The target is a sliding clamp C-terminal domain-containing protein from a Chromatiales bacterium.

Target sequence: MKNILAKSAVTEDFINEFAIYDLPEFLNLVTSETFLGGEYTFNEDFVSLEKERAQSTYYYADPSTIVSPPEKPISMPNIDIDFDLEEPDLATIRNMSSILANPDVVVKSEAGKDIVVSVLDKKDPTSKVFNLRVGDGNGDTFTMYFKIENLKLLKGNYKVYISSQAISKFCHEDIDLTYWISLEPDSIYNGEE

Starting minibinder sequence: RRRRITVTAKLESHNDKMAIFRGKNQDGDNAIVILRLRPDGTMTKTILNLDTEEMVIYTFRRI

Co-folded model of the target and the binder:
Amino acid sequence: MKNILAKSAVTEDFINEFAIYDLPEFLNLVTSETFLGGEYTFNEDFVSLEKERAQSTYYYADPSTIVSPPEKPISMPNIDIDFDLEEPDLATIRNMSSILANPDVVVKSEAGKDIVVSVLDKKDPTSKVFNLRVGDGNGDTFTMYFKIENLKLLKGNYKVYISSQAISKFCHEDIDLTYWISLEPDSIYNGEE
Amino acid sequence: RRRRITVTAKLESHNDKMAIFRGKNQDGDNAIVILRLRPDGTMTKTILNLDTEEMVIYTFRRI
């Protein structure tokens, strides 16, 4: 696979005029039958893809334009959303997902209204929806999607923290246990994906 | 001299603008890599170290 887009762009002045890294192109490689389910090693300038006897190297971009990180890592991004998720509510959410055959769990607030957790099927606009108020809004508008299958948490009360950067943290209140659960990519915070 | 970060991971989820990978870094820490395409055509690579709760963001500009 050719990873140097500037050289394939027909001119020697290439780098200043062409795409550096095209995520859809990379995703086509990653989801191909050859590499799906494979192992990815993210190095500074490139990712190595391996599955069985296949291997590919894919450079992120022109190395001369890569913005180097600071010498020290920065702290985790701000937590944008937080609420308490009590054990009875978590149990109810799981039960309703089963009863309604709905795979999606949505954490939603509109214009600072209460945070509502919904159980629904995002692929079926006619699906029955279960709603449960869990807390006060933060002034923002958001729709944050989870799959119920990714919420297989030990019983208990949790503090839930959700970042608009596609990650959440479920902190068990009684024992030292934290789950890091990624959001579904179609989640939206203040109109941004 | 900055420390190089290497993450070995598997694809967790994706759409046409974002891909999320979960695995371990070179030190054995749990890590997440997020590739995101911004509307302006730039891409970010975010590496989250879940054990230290630190992150590093690389920005790649399309020219």

All structures and outcomes here come from computational prediction, and none from a lab assay.

The first design applies I20V+F21Y+L50I to the starting binder, our initial template, and is predicted to impair binding. In the template, F21 on the second strand nestles against target F26, Y40 and F42, while binder I20 meets target S182 and binder L50 meets target W180. Tyrosine would bring a hydroxyl into that aromatic cluster, where burying it could be costly. The variant has no reliable pose, though, and the two aliphatic swaps may matter just as much.

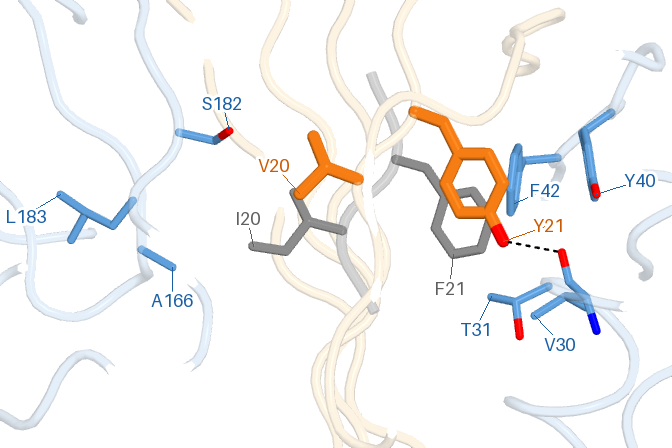
F21Y and I20V near target V30, Y40, F42 and S182, with old side chains in gray, new ones in orange and target residues in blue. In every panel, a dashed line is a polar contact in that particular model; the text follows the consensus of the predictions, so the two can differ.

V7G+I32V+E54I is also a poorer predicted binder. V7, in the binder's first strand, makes a backbone hydrogen bond with target F42. Glycine can form the same bond, but its flexibility tends to weaken a strand. Meanwhile I32V shortens a side chain resting on target I167, and E54I removes a charge beside target P73. The model cannot place this variant with confidence, so the cause stays open.

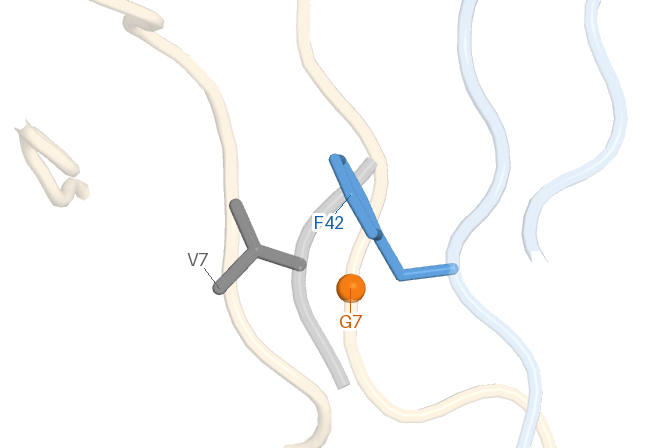
V7G beside target F42.

With A9K+M18Q+V56A, the complex is predicted to be strongly destabilized. The template's A9 pairs its backbone with target Y40, and a long, charged lysine may be hard to accommodate there. The other two substitutions reduce the nonpolar surface available to target prolines, P185 for binder M18 and P73 for binder V56. These are only possibilities, since no dependable pose emerges.

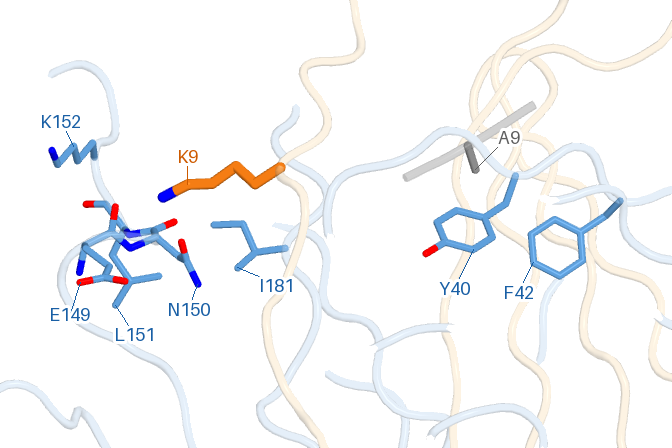
A9K laid onto the template's pose, near target Y40, F42 and I181.

Next comes S13F+R62L+I63F, which is predicted to impair binding. Binder S13 lies against target P185, and phenylalanine would need far more room. At the binder's C-terminus, R62 only brushes target I20 and D22, and I63 grazes target T65. Making all three more hydrophobic brings no predicted benefit, and it leaves the binder's placement uncertain.

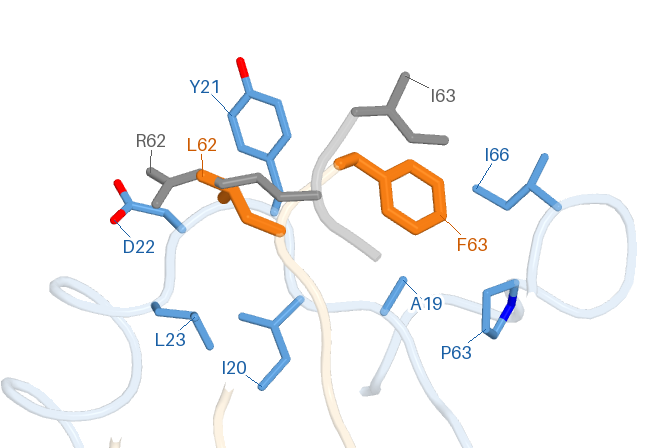
I63F and R62L near target I20, Y21, D22, P63 and I66.

K10L+D16T+E54D gives a poorer predicted binder too. Binder K10 skims target G37, G38 and Y40, and the loop residue D16 has only slight contact with target P24 and L27. Both lose their charge, while E54 keeps its charge but has less chain to lay against target P73. These modest contacts do not explain the result, and the variant offers no trustworthy pose to inspect.

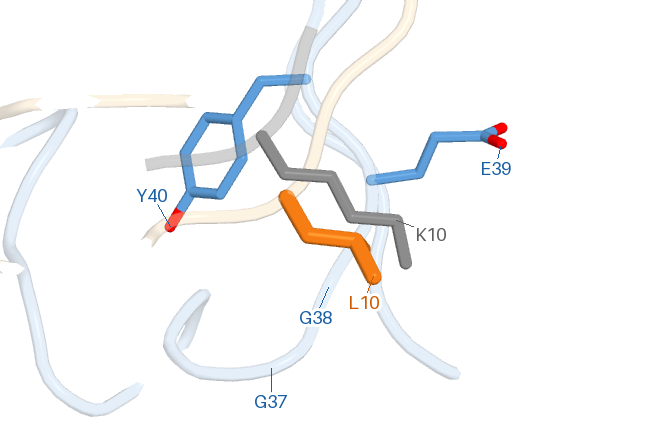
K10L beside target G37, G38, E39 and Y40.

The design A19L+M55A+F60Y is predicted to improve binding by a wide margin. On the binder's second strand, A19 hardly reached target L27, whereas leucine settles against L23, F26, L27 and V30, the hydrophobic face of a target helix. On the fifth strand, the new tyrosine keeps phenylalanine's contacts with target Y60 and A61 and adds target T65 and V67. Binder A55 retains the backbone hydrogen bond to target I74, and its packing shifts from target I74 and P77 to M76.

Two contacts disappear nearby, binder F21 with target F26 and binder L35 with target L23, perhaps because the leucine now shares that surface. Better coverage of the helix and a longer aromatic side chain are both plausible sources of the gain, but neither is tested alone. This design becomes the template.

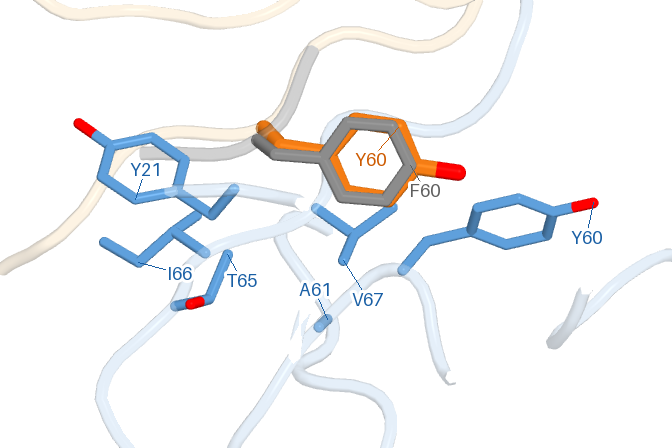
F60Y among target Y21, Y60, A61, T65 and V67.

Against the new template, K17S+L50D+R62K is predicted to destabilize the complex severely. L50D puts a carboxylate where a binder leucine covered target W180, a likely mismatch with the tryptophan's broad nonpolar face. R62K removes the flat guanidinium group from a residue that now leans on target Y21, and K17S shortens one that lightly touches target L23 and E193. Without a credible pose, their shares of the loss cannot be separated.

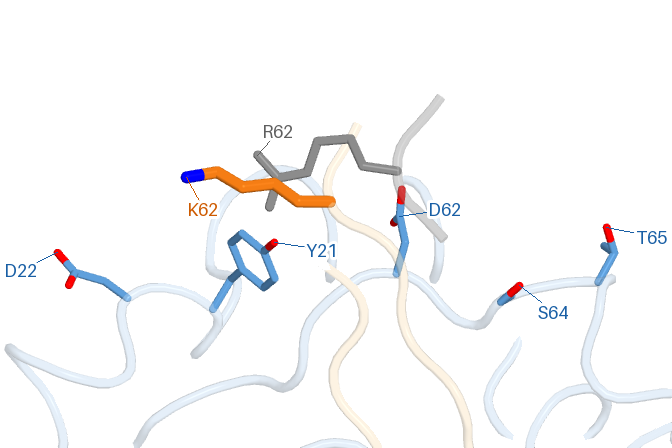
R62K near target Y21, D22, D62 and T65.

L50A on its own is predicted to impair binding. This binder loop position still contacts target W180 after the substitution, but a single methyl group can cover much less of the ring than leucine does. The likely lesson is that the extent of cover over this tryptophan matters, even when the contact itself survives.

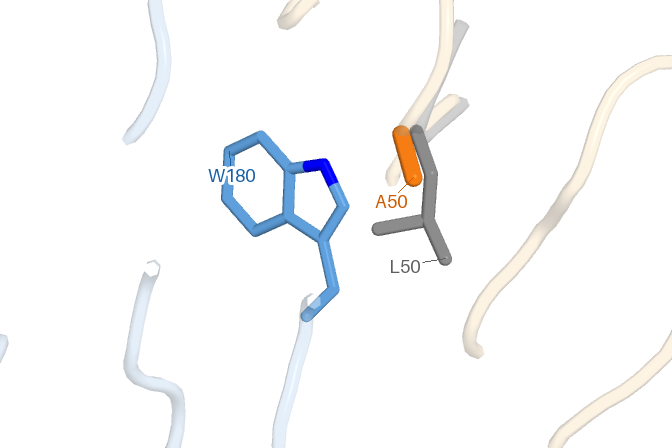
L50A against target W180.

R2E+I32L+E53Q is a much poorer predicted binder. The template has salt bridges from R2 to target E44 and from E53 to target K169. R2E turns the first into a potential repulsion, and E53Q takes the charge out of the second, though glutamine could still pair its backbone with target M76. I32L also reshapes the side chain on target I167. Lost charge pairing is a reasonable guess, but the variant's position on the target is unresolved.

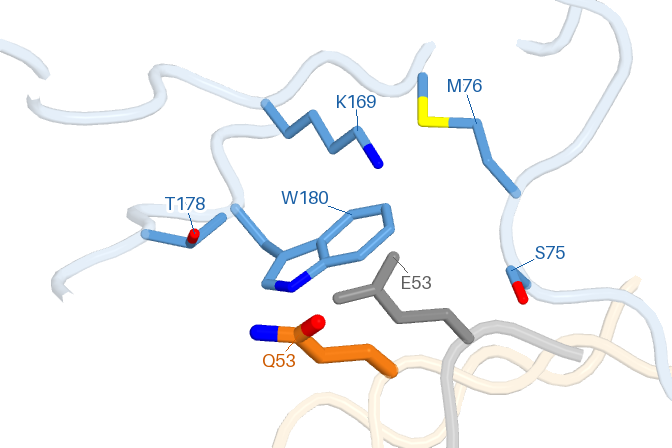
E53Q near target M76, K169 and W180.

The single substitution V7A is predicted to impair binding sharply, and the model no longer finds a convincing pose. Binder V7's main link to target F42 is a backbone hydrogen bond, which alanine could make equally well. Valine, however, is branched at its beta carbon and favors an extended strand. It may hold the backbone in shape for pairing, which would also fit the poorer prediction for the design containing V7G.

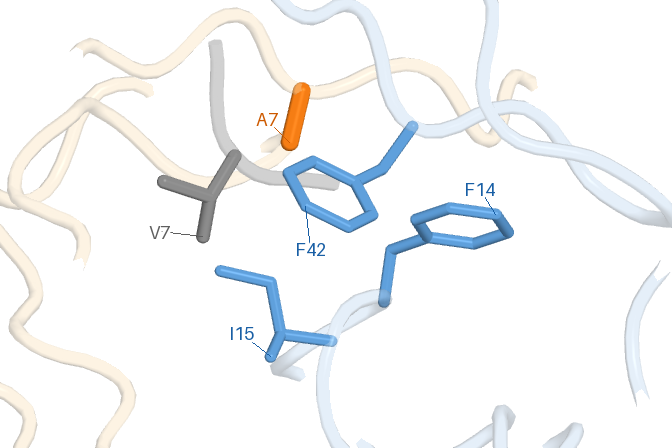
V7A near target F14, I15 and F42.

Another lone substitution, N15G, is predicted to destabilize the complex greatly. At the end of the binder's first strand, N15 rests on target P185 and hydrogen bonds to its backbone. Glycine has no side chain to do either job, and it makes the chain more flexible. The variant cannot be docked with confidence, which suggests this small polar contact, or the local shape it supports, is important.

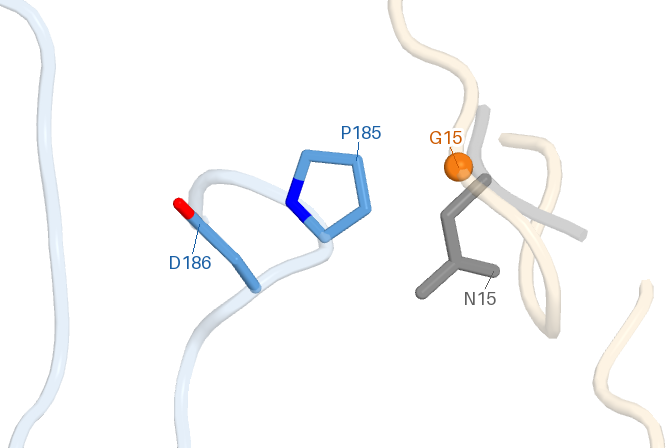
N15G beside target P185 and D186.

I5V+Y58V+Y60H comes out as a far poorer predicted binder. Two aromatic residues on the binder's fifth strand shrink together: Y58, which sits on target P70, and Y60, which spans target Y60, A61, T65 and V67. Valine has no ring to set against a proline, and histidine is smaller and more polar than tyrosine. Binder I5 makes only glancing contacts around target F42, so the tyrosines seem likelier causes, although there is no firm pose to confirm it.

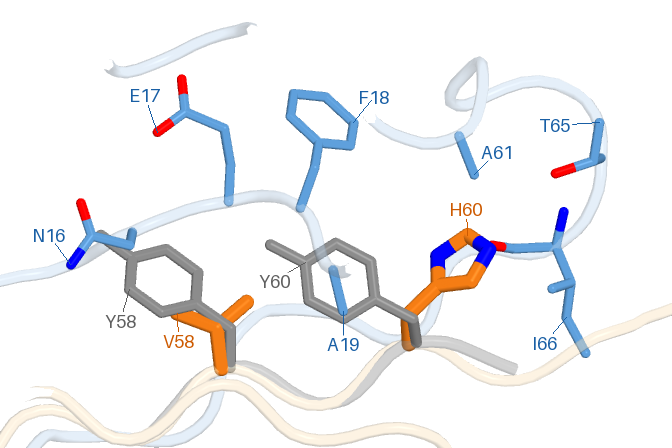
Y60H and Y58V, with target F18, A19, A61, T65 and I66 drawn.

For I5H+R22W+M43F, the prediction is heavily impaired binding. Binder R22 donated a hydrogen bond to the backbone of target W180, and tryptophan replaces that with packing on the same residue. Close by, binder E12 and I20 lose their hydrogen bond and packing with target S182. Binder H5 keeps only a faint touch on target F42.

There are gains too: binder F43 extends from target I20 to Y21 and Y60, and binder A55 reaches target P77. One reading is that this extra packing cannot repay the disruption along the target strand bearing W180 and S182.

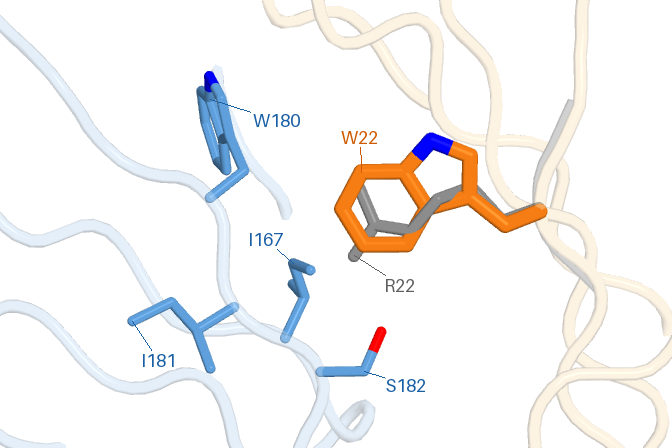
R22W near target I167, W180, I181 and S182.

L11I is predicted to destabilize the complex markedly, although it only moves a methyl branch. In the template, L11 on the first strand lightly contacts target V30 and Y40, which hardly explains so large an effect. Isoleucine's bulk near the backbone may fit poorly here or disturb the binder's own fold, but the predicted pose is too uncertain to tell.

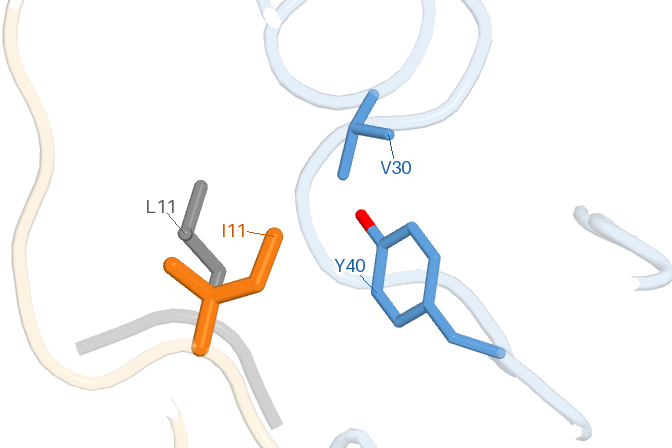
L11I beside target V30 and Y40.

R2N+T6V+R61Q is a substantially poorer predicted binder. Binder position 2 loses its salt bridge to target E44 and has no stable partner left, while V6 skims target T41, F42 and N43 just as threonine did. At the other end, Q61 loses the backbone hydrogen bond R61 made with target I66 and only grazes target T65.

Its neighbors let go as well. Binder T59 and I63 lose backbone bonds to target S68 and S64, and binder Y60 loses contact with target T65. The binder's C-terminal stretch appears to unzip from the target, though which substitution sets this off is unclear.

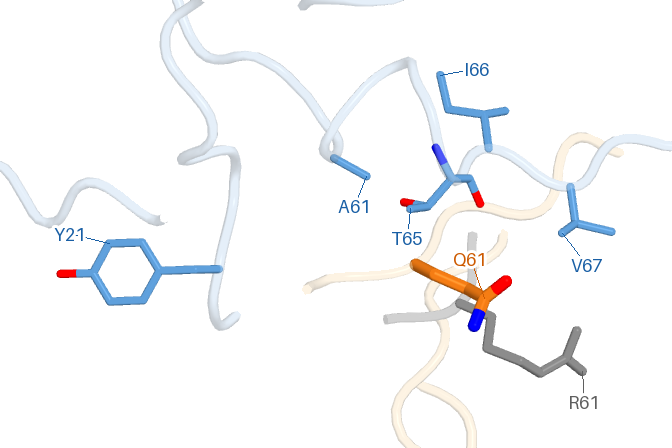
R61Q near target Y21, A61, T65, I66 and V67.

V56L is predicted to improve binding. Before and after, this residue on the binder's fifth strand lies against P70 and P73 in a target loop. With the partners unchanged, the gain probably comes from fit, as the longer leucine can spread further over the two nonpolar proline rings. That agrees with the poor prediction for the design containing V56A. The leucine joins the template.

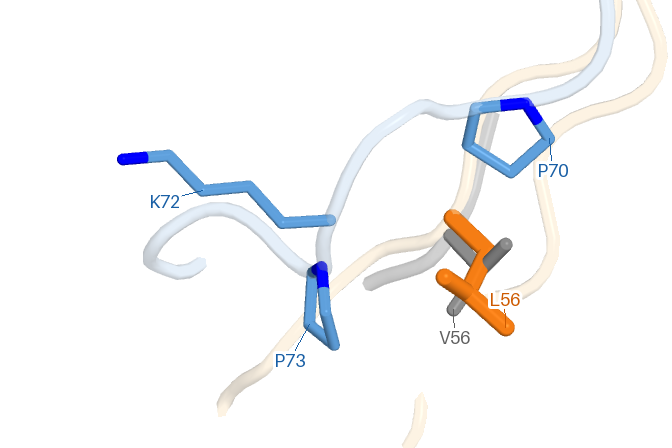
V56L against target P70, K72 and P73.

T6I+L48F+L50A is predicted to stabilize the complex. On the binder's fourth strand, F48 keeps leucine's contacts with target M76, P77 and I167 and also reaches target W180. Binder A50 still touches that tryptophan, and I6 retains threonine's light contacts with target T41, F42 and N43.

L50A alone impaired predicted binding on the previous template, so its presence here is instructive. Phenylalanine may restore the cover over target W180 that alanine gives up, and the smaller neighbor may leave room for its ring. A contribution from T6I cannot be excluded. All three substitutions are carried forward.

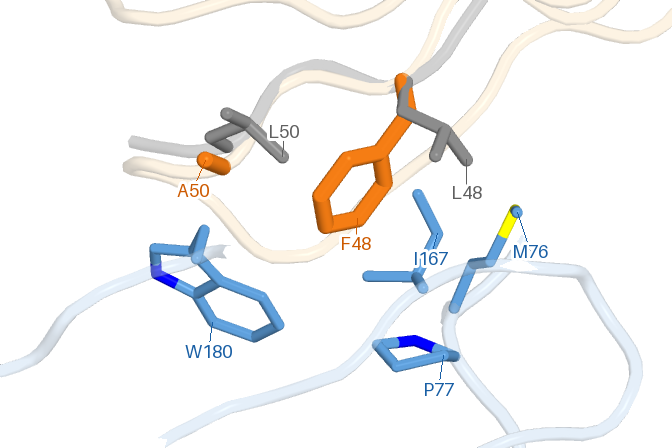
L48F and L50A with target M76, P77, I167 and W180.

With L19H+F21E+A55N, binding is predicted to suffer badly. Binder L19 and F21 together cover target L23, F26, L27, V30, Y40 and F42. Putting a polar ring and a negative charge on this hydrophobic patch would probably cost both packing and desolvation energy. A55N adds another polar group beside target M76, where the binder's backbone pairs with target I74. No reliable pose remains, and the three effects cannot be told apart.

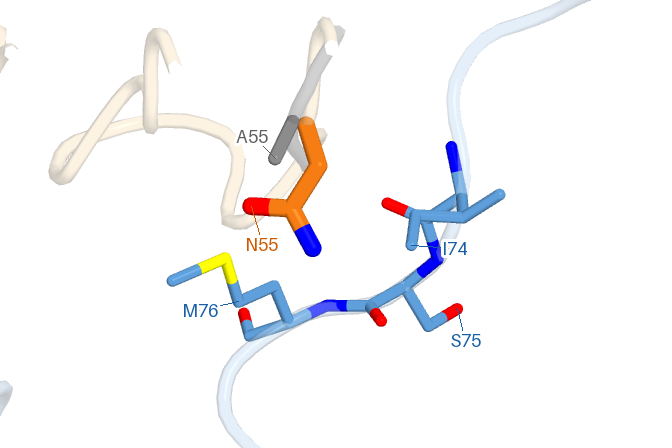
A55N laid onto the template's pose, beside target I74, S75 and M76.

The best design overall is the template reached with T6I+L48F+L50A, which in full carries T6I+A19L+L48F+L50A+M55A+V56L+F60Y. It is a far better predicted binder than the starting sequence, and its interface is modelled with confidence.

Its sequence: RRRRIIVTAKLESHNDKMLIFRGKNQDGDNAIVILRLRPDGTMTKTIFNADTEEALIYTYRRI

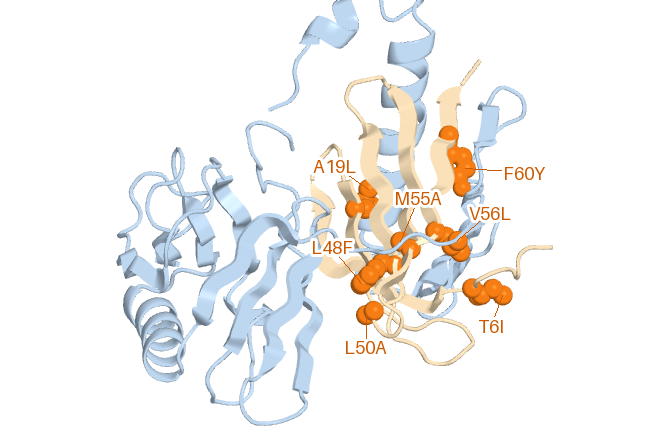
The whole final complex, with the target in pale blue, the binder in pale orange and side chains that differ from the start as orange spheres.

The predictions favor a binder that pairs its backbone with the target on two sides. Binder V7 and A9 bond to target F42 and Y40, with valine preferred over alanine at position 7. Binder positions 53, 55, 59, 61 and 63 bond to target M76, I74, S68, I66 and S64.

For side chains, the predictions favor hydrophobic cover: leucine at binder position 19 on the target helix, phenylalanine at 21 in the aromatic cluster, and leucine over isoleucine at 11. Target W180 appears to want a sizable nonpolar partner, either leucine at binder position 50 or phenylalanine at 48. Leucine at 56 and tyrosine at 58 suit the target's proline-rich loop, and tyrosine at 60 suits the surface around target Y60 and V67.

Among the binder's polar residues, N15 has the clearest support, at target P185. Binder E12, R22 and E53, which engage target S182, the W180 backbone and K169, also look worth keeping, as do R2 and R61, though none is tested alone. The predictions argue against polar or charged groups on the hydrophobic patches, substitutions that loosen the paired strands, and added bulk that comes at the cost of existing hydrogen bonds.